The target is a YueH-like protein from Bacillaceae, possibly a single domain of it: MKIRKTTILNKQEDLYIYENKKDDYFVVAVPVLEWSTYFTYDDPKDELVSRWSESLNEKVGGEEQAIELALKIFGWTREM

The starting binder is a nanobody, numbered sequentially along its chain: QLQLVESGGGLVQAGGSMRLSCAASGFNDDLAVGWHRQAPGKQRELVAKILDILAVYDDSVKGRFTISRDNTKNTVYLQMNSLKVEDTAVYYCAAYDITSDVEEDYWGQGTQVTVSS

Backbone model:
Amino acid sequence: MKIRKTTILNKQEDLYIYENKKDDYFVVAVPVLEWSTYFTYDDPKDELVSRWSESLNEKVGGEEQAIELALKIFGWTREM
Amino acid sequence: QLQLVESGGGLVQAGGSMRLSCAASGFNDDLAVGWHRQAPGKQRELVAKILDILAVYDDSVKGRFTISRDNTKNTVYLQMNSLKVEDTAVYYCAAYDITSDVEEDYWGQGTQVTVSS
Repeated sequence: MKIRKTTILNKQEDLYIYENKKDDYFVVAVPVLEWSTYFTYDDPKDELVSRWSESLNEKVGGEEQAIELALKIFGWTREM
Repeated sequence: QLQLVESGGGLVQAGGSMRLSCAASGFNDDLAVGWHRQAPGKQRELVAKILDILAVYDDSVKGRFTISRDNTKNTVYLQMNSLKVEDTAVYYCAAYDITSDVEEDYWGQGTQVTVSS
């Protein structure tokens, strides 16, 4: 499991990434936002970013911030 | 090291159109790329930014400017239509890595856009 640090609403916060390599899935959690997601390698990027940005929108102060966080999450899970 | 080179600037009459290009030494999916401008005596301001498929625009250019990205050519474009004298500025291409822990922007050298009445 990896811990990433990112700025949310002008404050540095923790983001947790769990990868299960045996069963090929991810769990990502952002505790300060009370937000988490489950996905697999088969989920298309565009679907994930759209879904995550929608659920994050009211939590992070707007559409741009939500999409940027969603893109960070996707990019970090592909670095693992 | 990422290098950005702008082109396409020059002199244009008000109401005209112009297309700026920003060629990069390499793009990846984690790169946010945008255009900023600085008019004489003013601070540099964001004009447009592209985050994957999402384009974000300053209110002053919405409906007139369009940002687009061609990853096969490592190039970002700014199509500027219905140009106004107040659009006169040096236009800069800028990029940052969305996933980088270091908040570092890469900047081009700038290209002059002059809109005459």

Every structure and binding effect described here comes from computation, and none has been measured.

Carrying Ile98 to Lys and Thr99 to Ile, both in CDR3, the binder is predicted to bind less well than the starting design. One swap puts a charge in place of a hydrophobic side chain, and the other removes a hydroxyl. Neither design settles into a reliable pose, so contacts cannot explain the loss, and neither swap can be blamed alone. The starting design remains the template, meaning the best design so far, on which the next step is built.

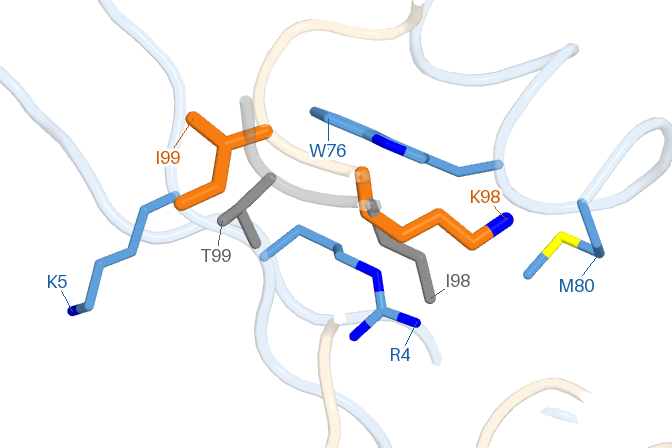
Ile98 to Lys and Thr99 to Ile near target Arg4, Lys5, Trp76 and Met80, with the old binder laid onto the new pose, old side chains gray, new ones orange and target residues blue. Here and below, any dashes link polar atoms that lie close in one sampled model; the text goes by what most predictions agree on, which may be fewer bonds.

If Asp101 to Glu is made in CDR3, predicted binding is comparable to the template's. Glutamate keeps the negative charge and carries it one methylene farther out. The template has no dependable pose for comparison, but Glu101 forms a salt bridge with target Arg4. That pairing brings no clear advantage here, and the swap is set aside.

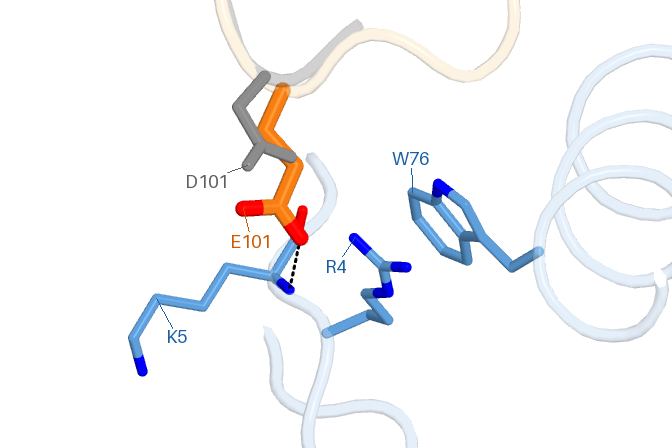
Asp101 to Glu, shown with target Arg4, Lys5 and Trp76.

With Thr99 to Lys in place in CDR3, the binder is expected to bind about as well as before. Where the threonine could not be placed with confidence, the lysine lies against target Gly75 and Trp76 and forms a salt bridge with target Glu79. Its hydrocarbon stem and charged tip suit those two roles, yet sensible contacts need not add up to a gain. The template keeps Thr99.

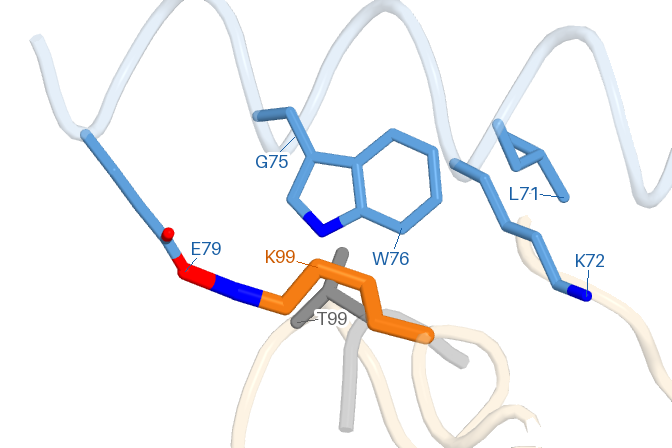
Thr99 to Lys beside target Leu71, Lys72, Gly75, Trp76 and Glu79.

Carrying Tyr96 to Leu in CDR3, the binder is impaired in modelled binding. The position loses both an aromatic ring and a hydroxyl able to form hydrogen bonds. Either could matter, but with no trustworthy pose before or after, the cause stays open. Tyr96 is retained.

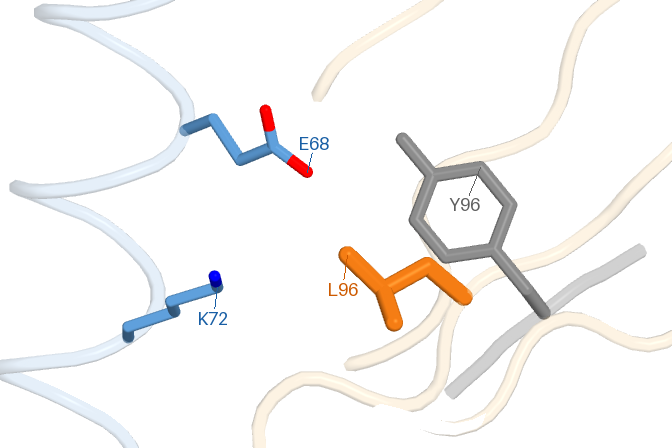
Tyr96 to Leu near target Glu68 and Lys72.

If Leu51 to Asp is made in CDR2, binding is predicted to be poorer. A hydrophobic side chain gives way to a carboxylate, which is generally costly to take out of water. Both poses are too uncertain to show whether that cost applies, and the swap is dropped.

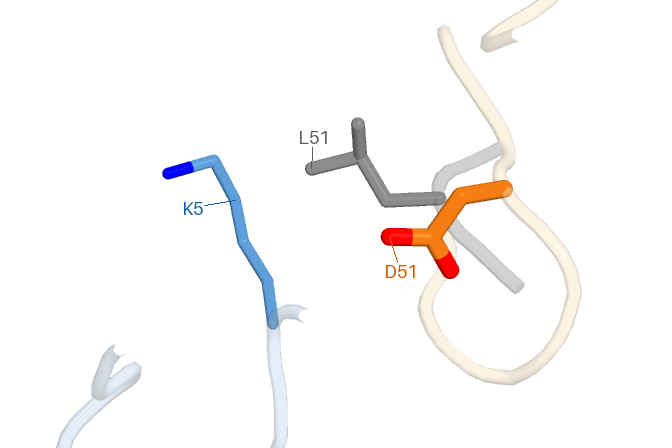
Leu51 to Asp near target Lys5, with the old binder laid onto the new pose.

With Asp101 to Gly in place, computed binding stays about the same. Glycine removes the side chain and allows the CDR3 backbone more freedom. Neither version docks convincingly, though the level result suggests that the aspartate contributes little in this setting. The template is unchanged.

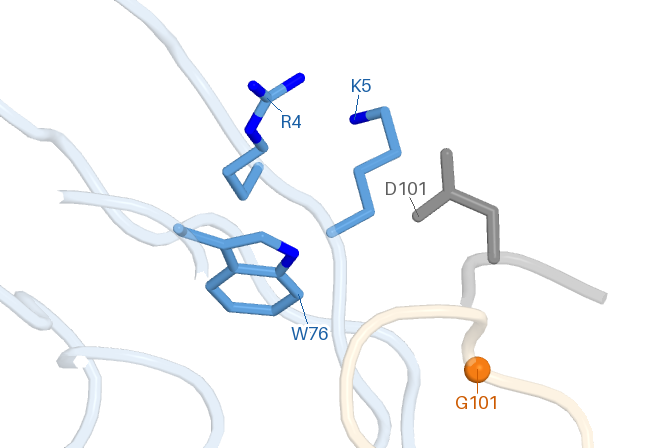
Asp101 to Gly, shown with target Arg4, Lys5 and Trp76.

Carrying Ile98 to Tyr in CDR3, the binder is predicted to bind more weakly than the template. A compact, branched side chain becomes a broad ring with a polar tip. Again there is no reliable pose to interpret, but this step isolates position 98 and suggests that its shape or polarity matters. Ile98 stays.

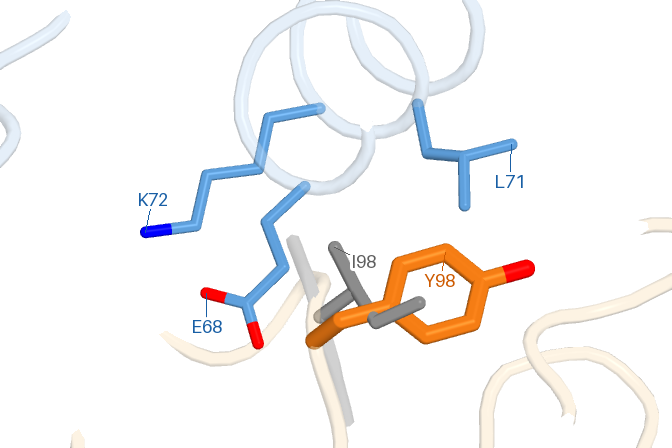
Ile98 to Tyr beside target Glu68, Leu71 and Lys72.

If Leu54 to Phe is made in CDR2, binding is expected to be better. The previously uncertain complex now has a defined pose, with Phe54 resting on target Val49 and Ile67, both in helices. These aliphatic residues offer a hydrophobic patch, which a phenyl ring probably covers more fully than leucine can. This design becomes the template.

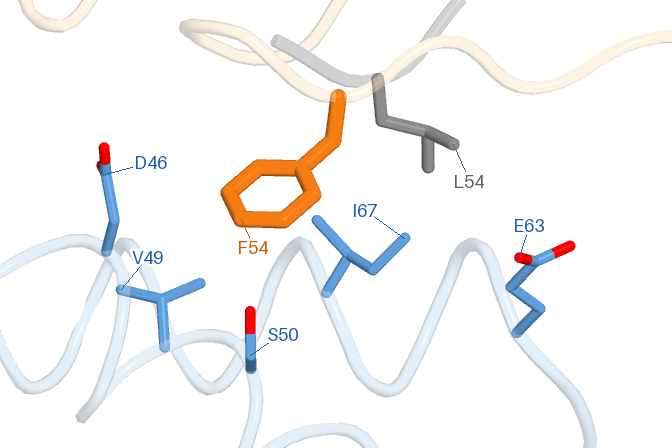
Leu54 to Phe among target Asp46, Val49, Ser50, Glu63 and Ile67.

With Asp101 to Glu in place on this new template, predicted binding is much the same. Asp101 has no lasting contact with the target, whereas the longer glutamate reaches target Arg4 and forms a salt bridge. Such a bridge may only just repay the cost of drawing two charges away from water. The swap is not carried forward.

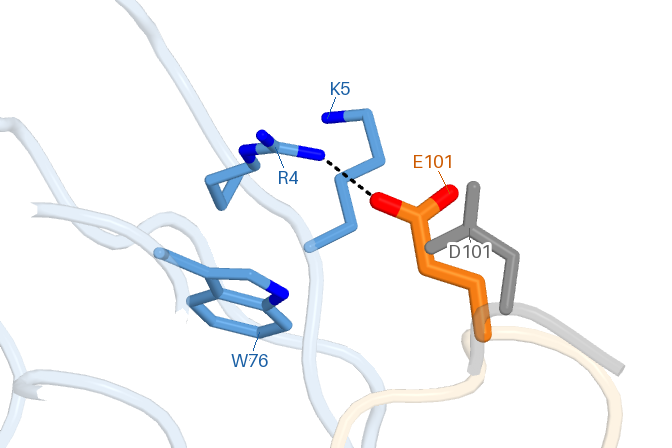
Asp101 to Glu alongside target Arg4, Lys5 and Trp76.

Carrying Asp30 to Tyr in CDR1, the binder is essentially unchanged in modelled binding. The aspartate has no consistent partner, while the tyrosine leans on target Gly75, where the lack of a side chain leaves room for a ring. Binder Ile98 also picks up packing against target Glu68. The contacts do not explain why these additions bring no benefit, and Asp30 remains.

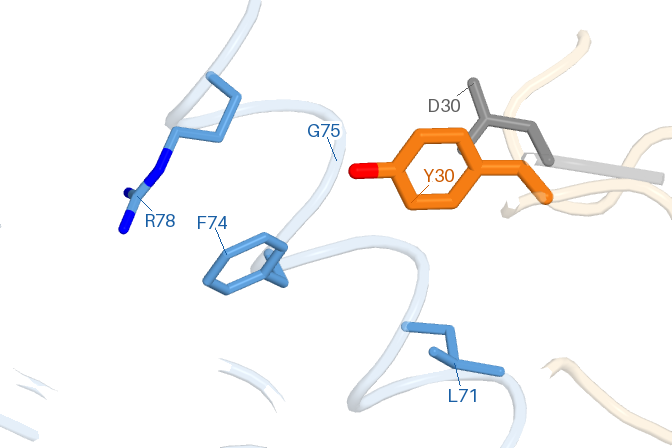
Asp30 to Tyr near target Leu71, Phe74, Gly75 and Arg78.

If Phe54 to Val is made in CDR2, the prediction is for poorer binding. Phenylalanine covers target Val49 and Ile67, but with valine the binder can no longer be placed reliably. Leucine and valine are both hydrophobic and both fall behind phenylalanine, so this patch appears to need reach or a broad flat face as well. The template keeps its ring.

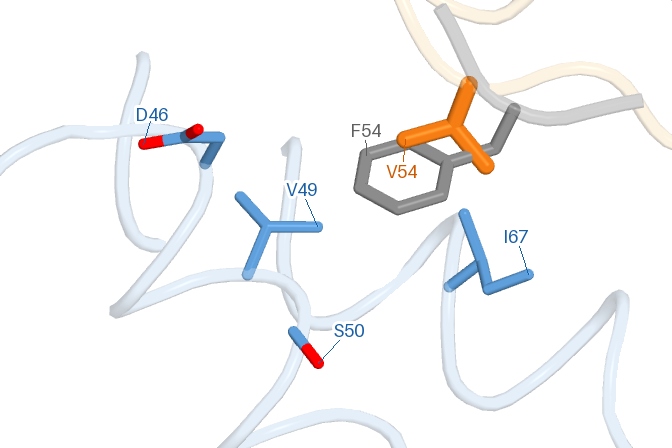
Phe54 to Val among target Asp46, Val49, Ser50 and Ile67.

With Thr99 to Leu in place in CDR3, the binder is predicted to bind better. Threonine only grazes target Leu71, Lys72, Gly75, Trp76 and Glu79. Leucine settles against target Lys72 and Gly75, and binder Val56 gains contact with target Glu63. A longer nonpolar side chain plausibly fills the space over the glycine and lies along the lysine's stem. The earlier Lys99 also reaches this area without a gain, but it brings a charge and belongs to a different template. Leu99 is carried forward.

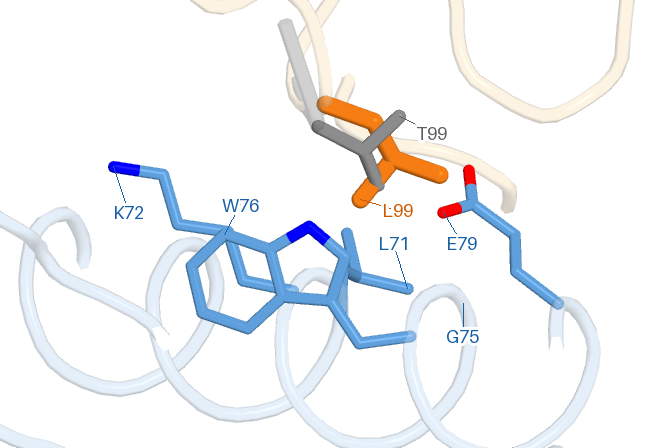
Thr99 to Leu beside target Leu71, Lys72, Gly75, Trp76 and Glu79.

Carrying Phe54 to Tyr in CDR2 and Glu103 to Arg in CDR3, the binder improves on the template in computed binding. Phe54 sits against target Val49, Ser50 and Ile67; Tyr54 covers target Val49, Ile67 and Leu71 and hydrogen-bonds to target Asp46. Tyrosine seems well matched to a hydrophobic patch with an acidic rim. Glu103 merely brushes target Thr7, and Arg103 has no stable partner, although reversing the charge could help near so many acidic target residues.

Elsewhere, binder Leu51 gains packing with target Glu68, the backbone of binder Leu99 hydrogen-bonds to target Trp76, and binder Asp101 forms a salt bridge with target Arg4. Target Asp46 loses its contact with binder Ile53, but also its close approach to the like charge of binder Asp52. The credit cannot be divided between the two swaps, and both enter the template.

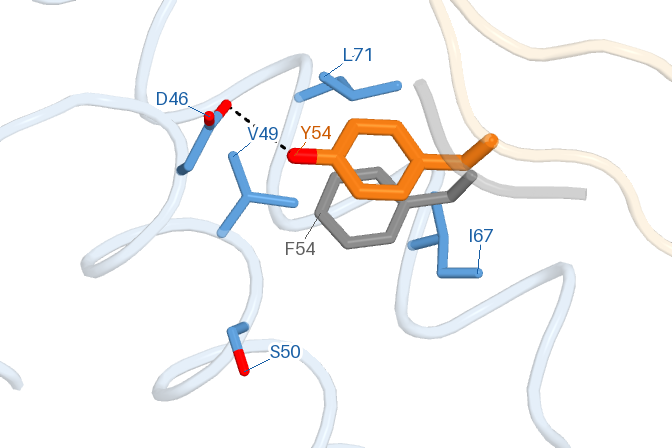
Phe54 to Tyr among target Asp46, Val49, Ser50, Ile67 and Leu71.

If Asp101 to Glu is made on this template, binding is predicted to be better. Aspartate already pairs with target Arg4. Glutamate keeps that salt bridge and also packs against target Arg4 and Lys5, on a strand, and target Trp76, on a helix. In the earlier steps this swap supplies only the bridge and changes little, so the packing is the likelier source of the gain, perhaps because the intervening swaps have repositioned CDR3. A swap's value can depend on its surroundings. Glu101 joins the template.

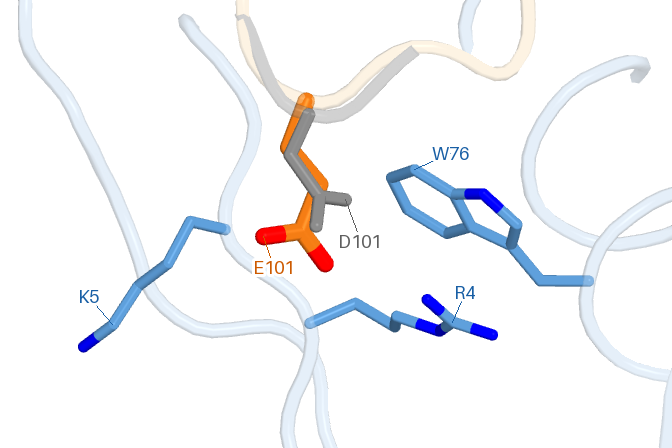
Asp101 to Glu, shown with target Arg4, Lys5 and Trp76.

With Lys49 to Tyr and Leu51 to His in place in CDR2, the binder is expected to bind far worse. Tyr49 still lies against target Glu64, but a hydrogen bond to that residue's backbone replaces the lysine's salt bridge. Leu51 rests on target Ile67 and Glu68, whereas the more polar histidine meets target Leu71 instead. Binder Asp52 and Val56 lose their packing on target Leu71 and Glu63, respectively. Added hydrogen bonds, from binder Tyr54 to target Asp46 and from binder Glu101 to the backbone of target Lys5, do not compensate. The lost charge pair, the disturbed packing or both may be responsible, and neither swap is kept.

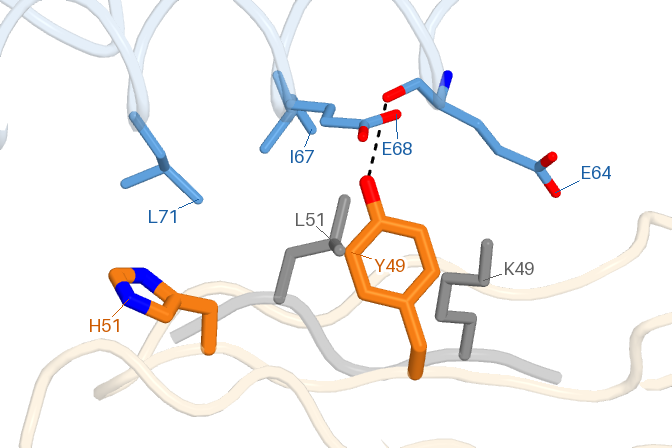
Lys49 to Tyr and Leu51 to His beside target Glu64, Ile67, Glu68 and Leu71.

Carrying Ile53 to Lys and Ala55 to Thr in CDR2, the binder is about level with the template in predicted binding. Neither original residue engages the target consistently, nor does Thr55. Lys53 forms a salt bridge with target Asp46, and hydrogen bonds again appear between binder Tyr54 and target Asp46 and between binder Glu101 and the backbone of target Lys5. Competition from water may leave these polar contacts with little net value. The template stands.

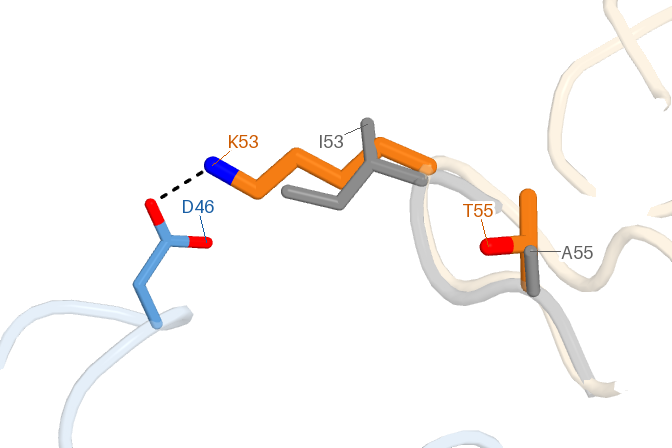
Ile53 to Lys and Ala55 to Thr, shown with target Asp46.

If Ala55 to Thr is made alone, binding is expected to be comparable. Neither side chain holds a contact with the target. Binder Leu51 loses its packing on target Ile67, and binder Val56 its packing on target Glu63, with no clear penalty. Since this swap is about neutral, it is unlikely to be masking a benefit from Lys53 in the previous step. Ala55 is retained.

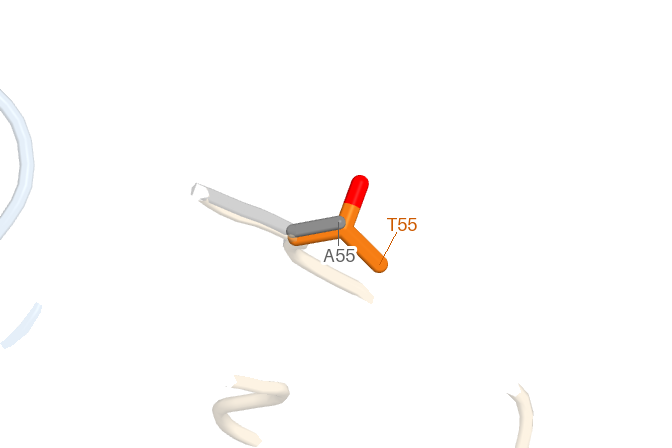
Ala55 to Thr, with no target residue near enough to be drawn.

With Tyr96 to Val and Ile98 to Asp in place in CDR3, modelled binding is far worse. In the template, Tyr96 both packs against and hydrogen-bonds to target Glu68, while Ile98 rests on target Leu71. After the swaps, no dependable pose remains. Valine lacks tyrosine's reach and hydroxyl, and aspartate would bring a negative charge to a hydrophobic spot near target Glu68. Their shares cannot be separated, though the earlier single swaps suggest that both positions are sensitive. Both swaps are discarded.

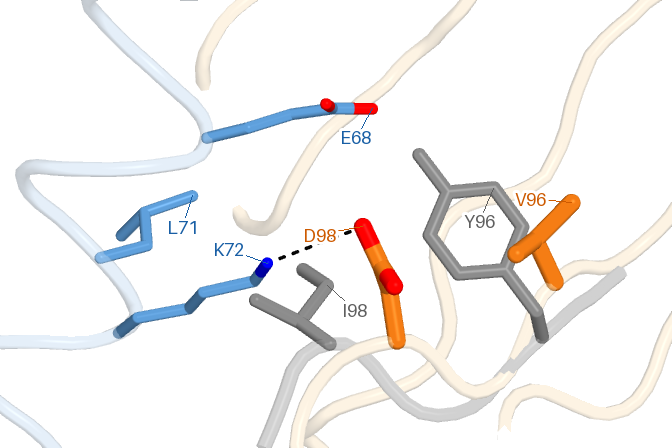
Tyr96 to Val and Ile98 to Asp near target Glu68, Leu71 and Lys72.

The best design of the series carries Leu54 to Tyr, Thr99 to Leu, Asp101 to Glu and Glu103 to Arg. It is predicted to bind far better than the starting design, with a confidently modelled interface.

Its sequence is: QLQLVESGGGLVQAGGSMRLSCAASGFNDDLAVGWHRQAPGKQRELVAKILDIYAVYDDSVKGRFTISRDNTKNTVYLQMNSLKVEDTAVYYCAAYDILSEVREDYWGQGTQVTVSS

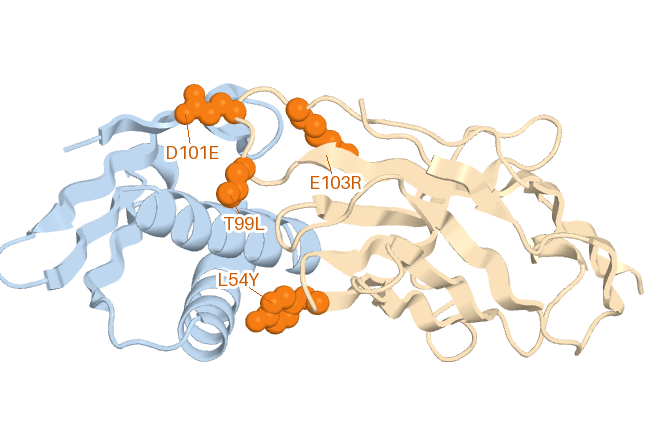
The whole final complex, with the target pale blue, the binder pale orange and the side chains that differ from the start as orange spheres.

The predictions favor a binder that covers the target's helical surface with CDR2 and CDR3. At binder position 54 they prefer an aromatic ring, with tyrosine lying over target Val49, Ile67 and Leu71. At position 99 they prefer leucine, against target Lys72, Gly75 and Trp76. Other aliphatic side chains fill out the interface: binder Leu51 on target Ile67 and Glu68, binder Ile98 on target Leu71, and binder Val56 on target Glu63 and Glu64. Binder Tyr96 offers target Glu68 both a ring and a hydrogen bond.

Complementary charges surround this packing. Binder Lys49 pairs with target Glu64, binder Asp52 with target Lys45, and binder Glu101 with target Arg4, where glutamate is favored over aspartate only when it also packs against the target. Binder Asp52 and Val56 are never varied, and Lys49 and Arg103 are never tested alone, so their individual worth is less certain.

The predictions disfavor aliphatic replacements for the rings at binder positions 54 and 96, polar or charged residues at 51, and a bulky ring or a charge at 98, although part of that evidence comes from paired swaps or uncertain poses. An extra salt bridge alone earns little. What they favor most consistently is close packing by a side chain of suitable size and shape.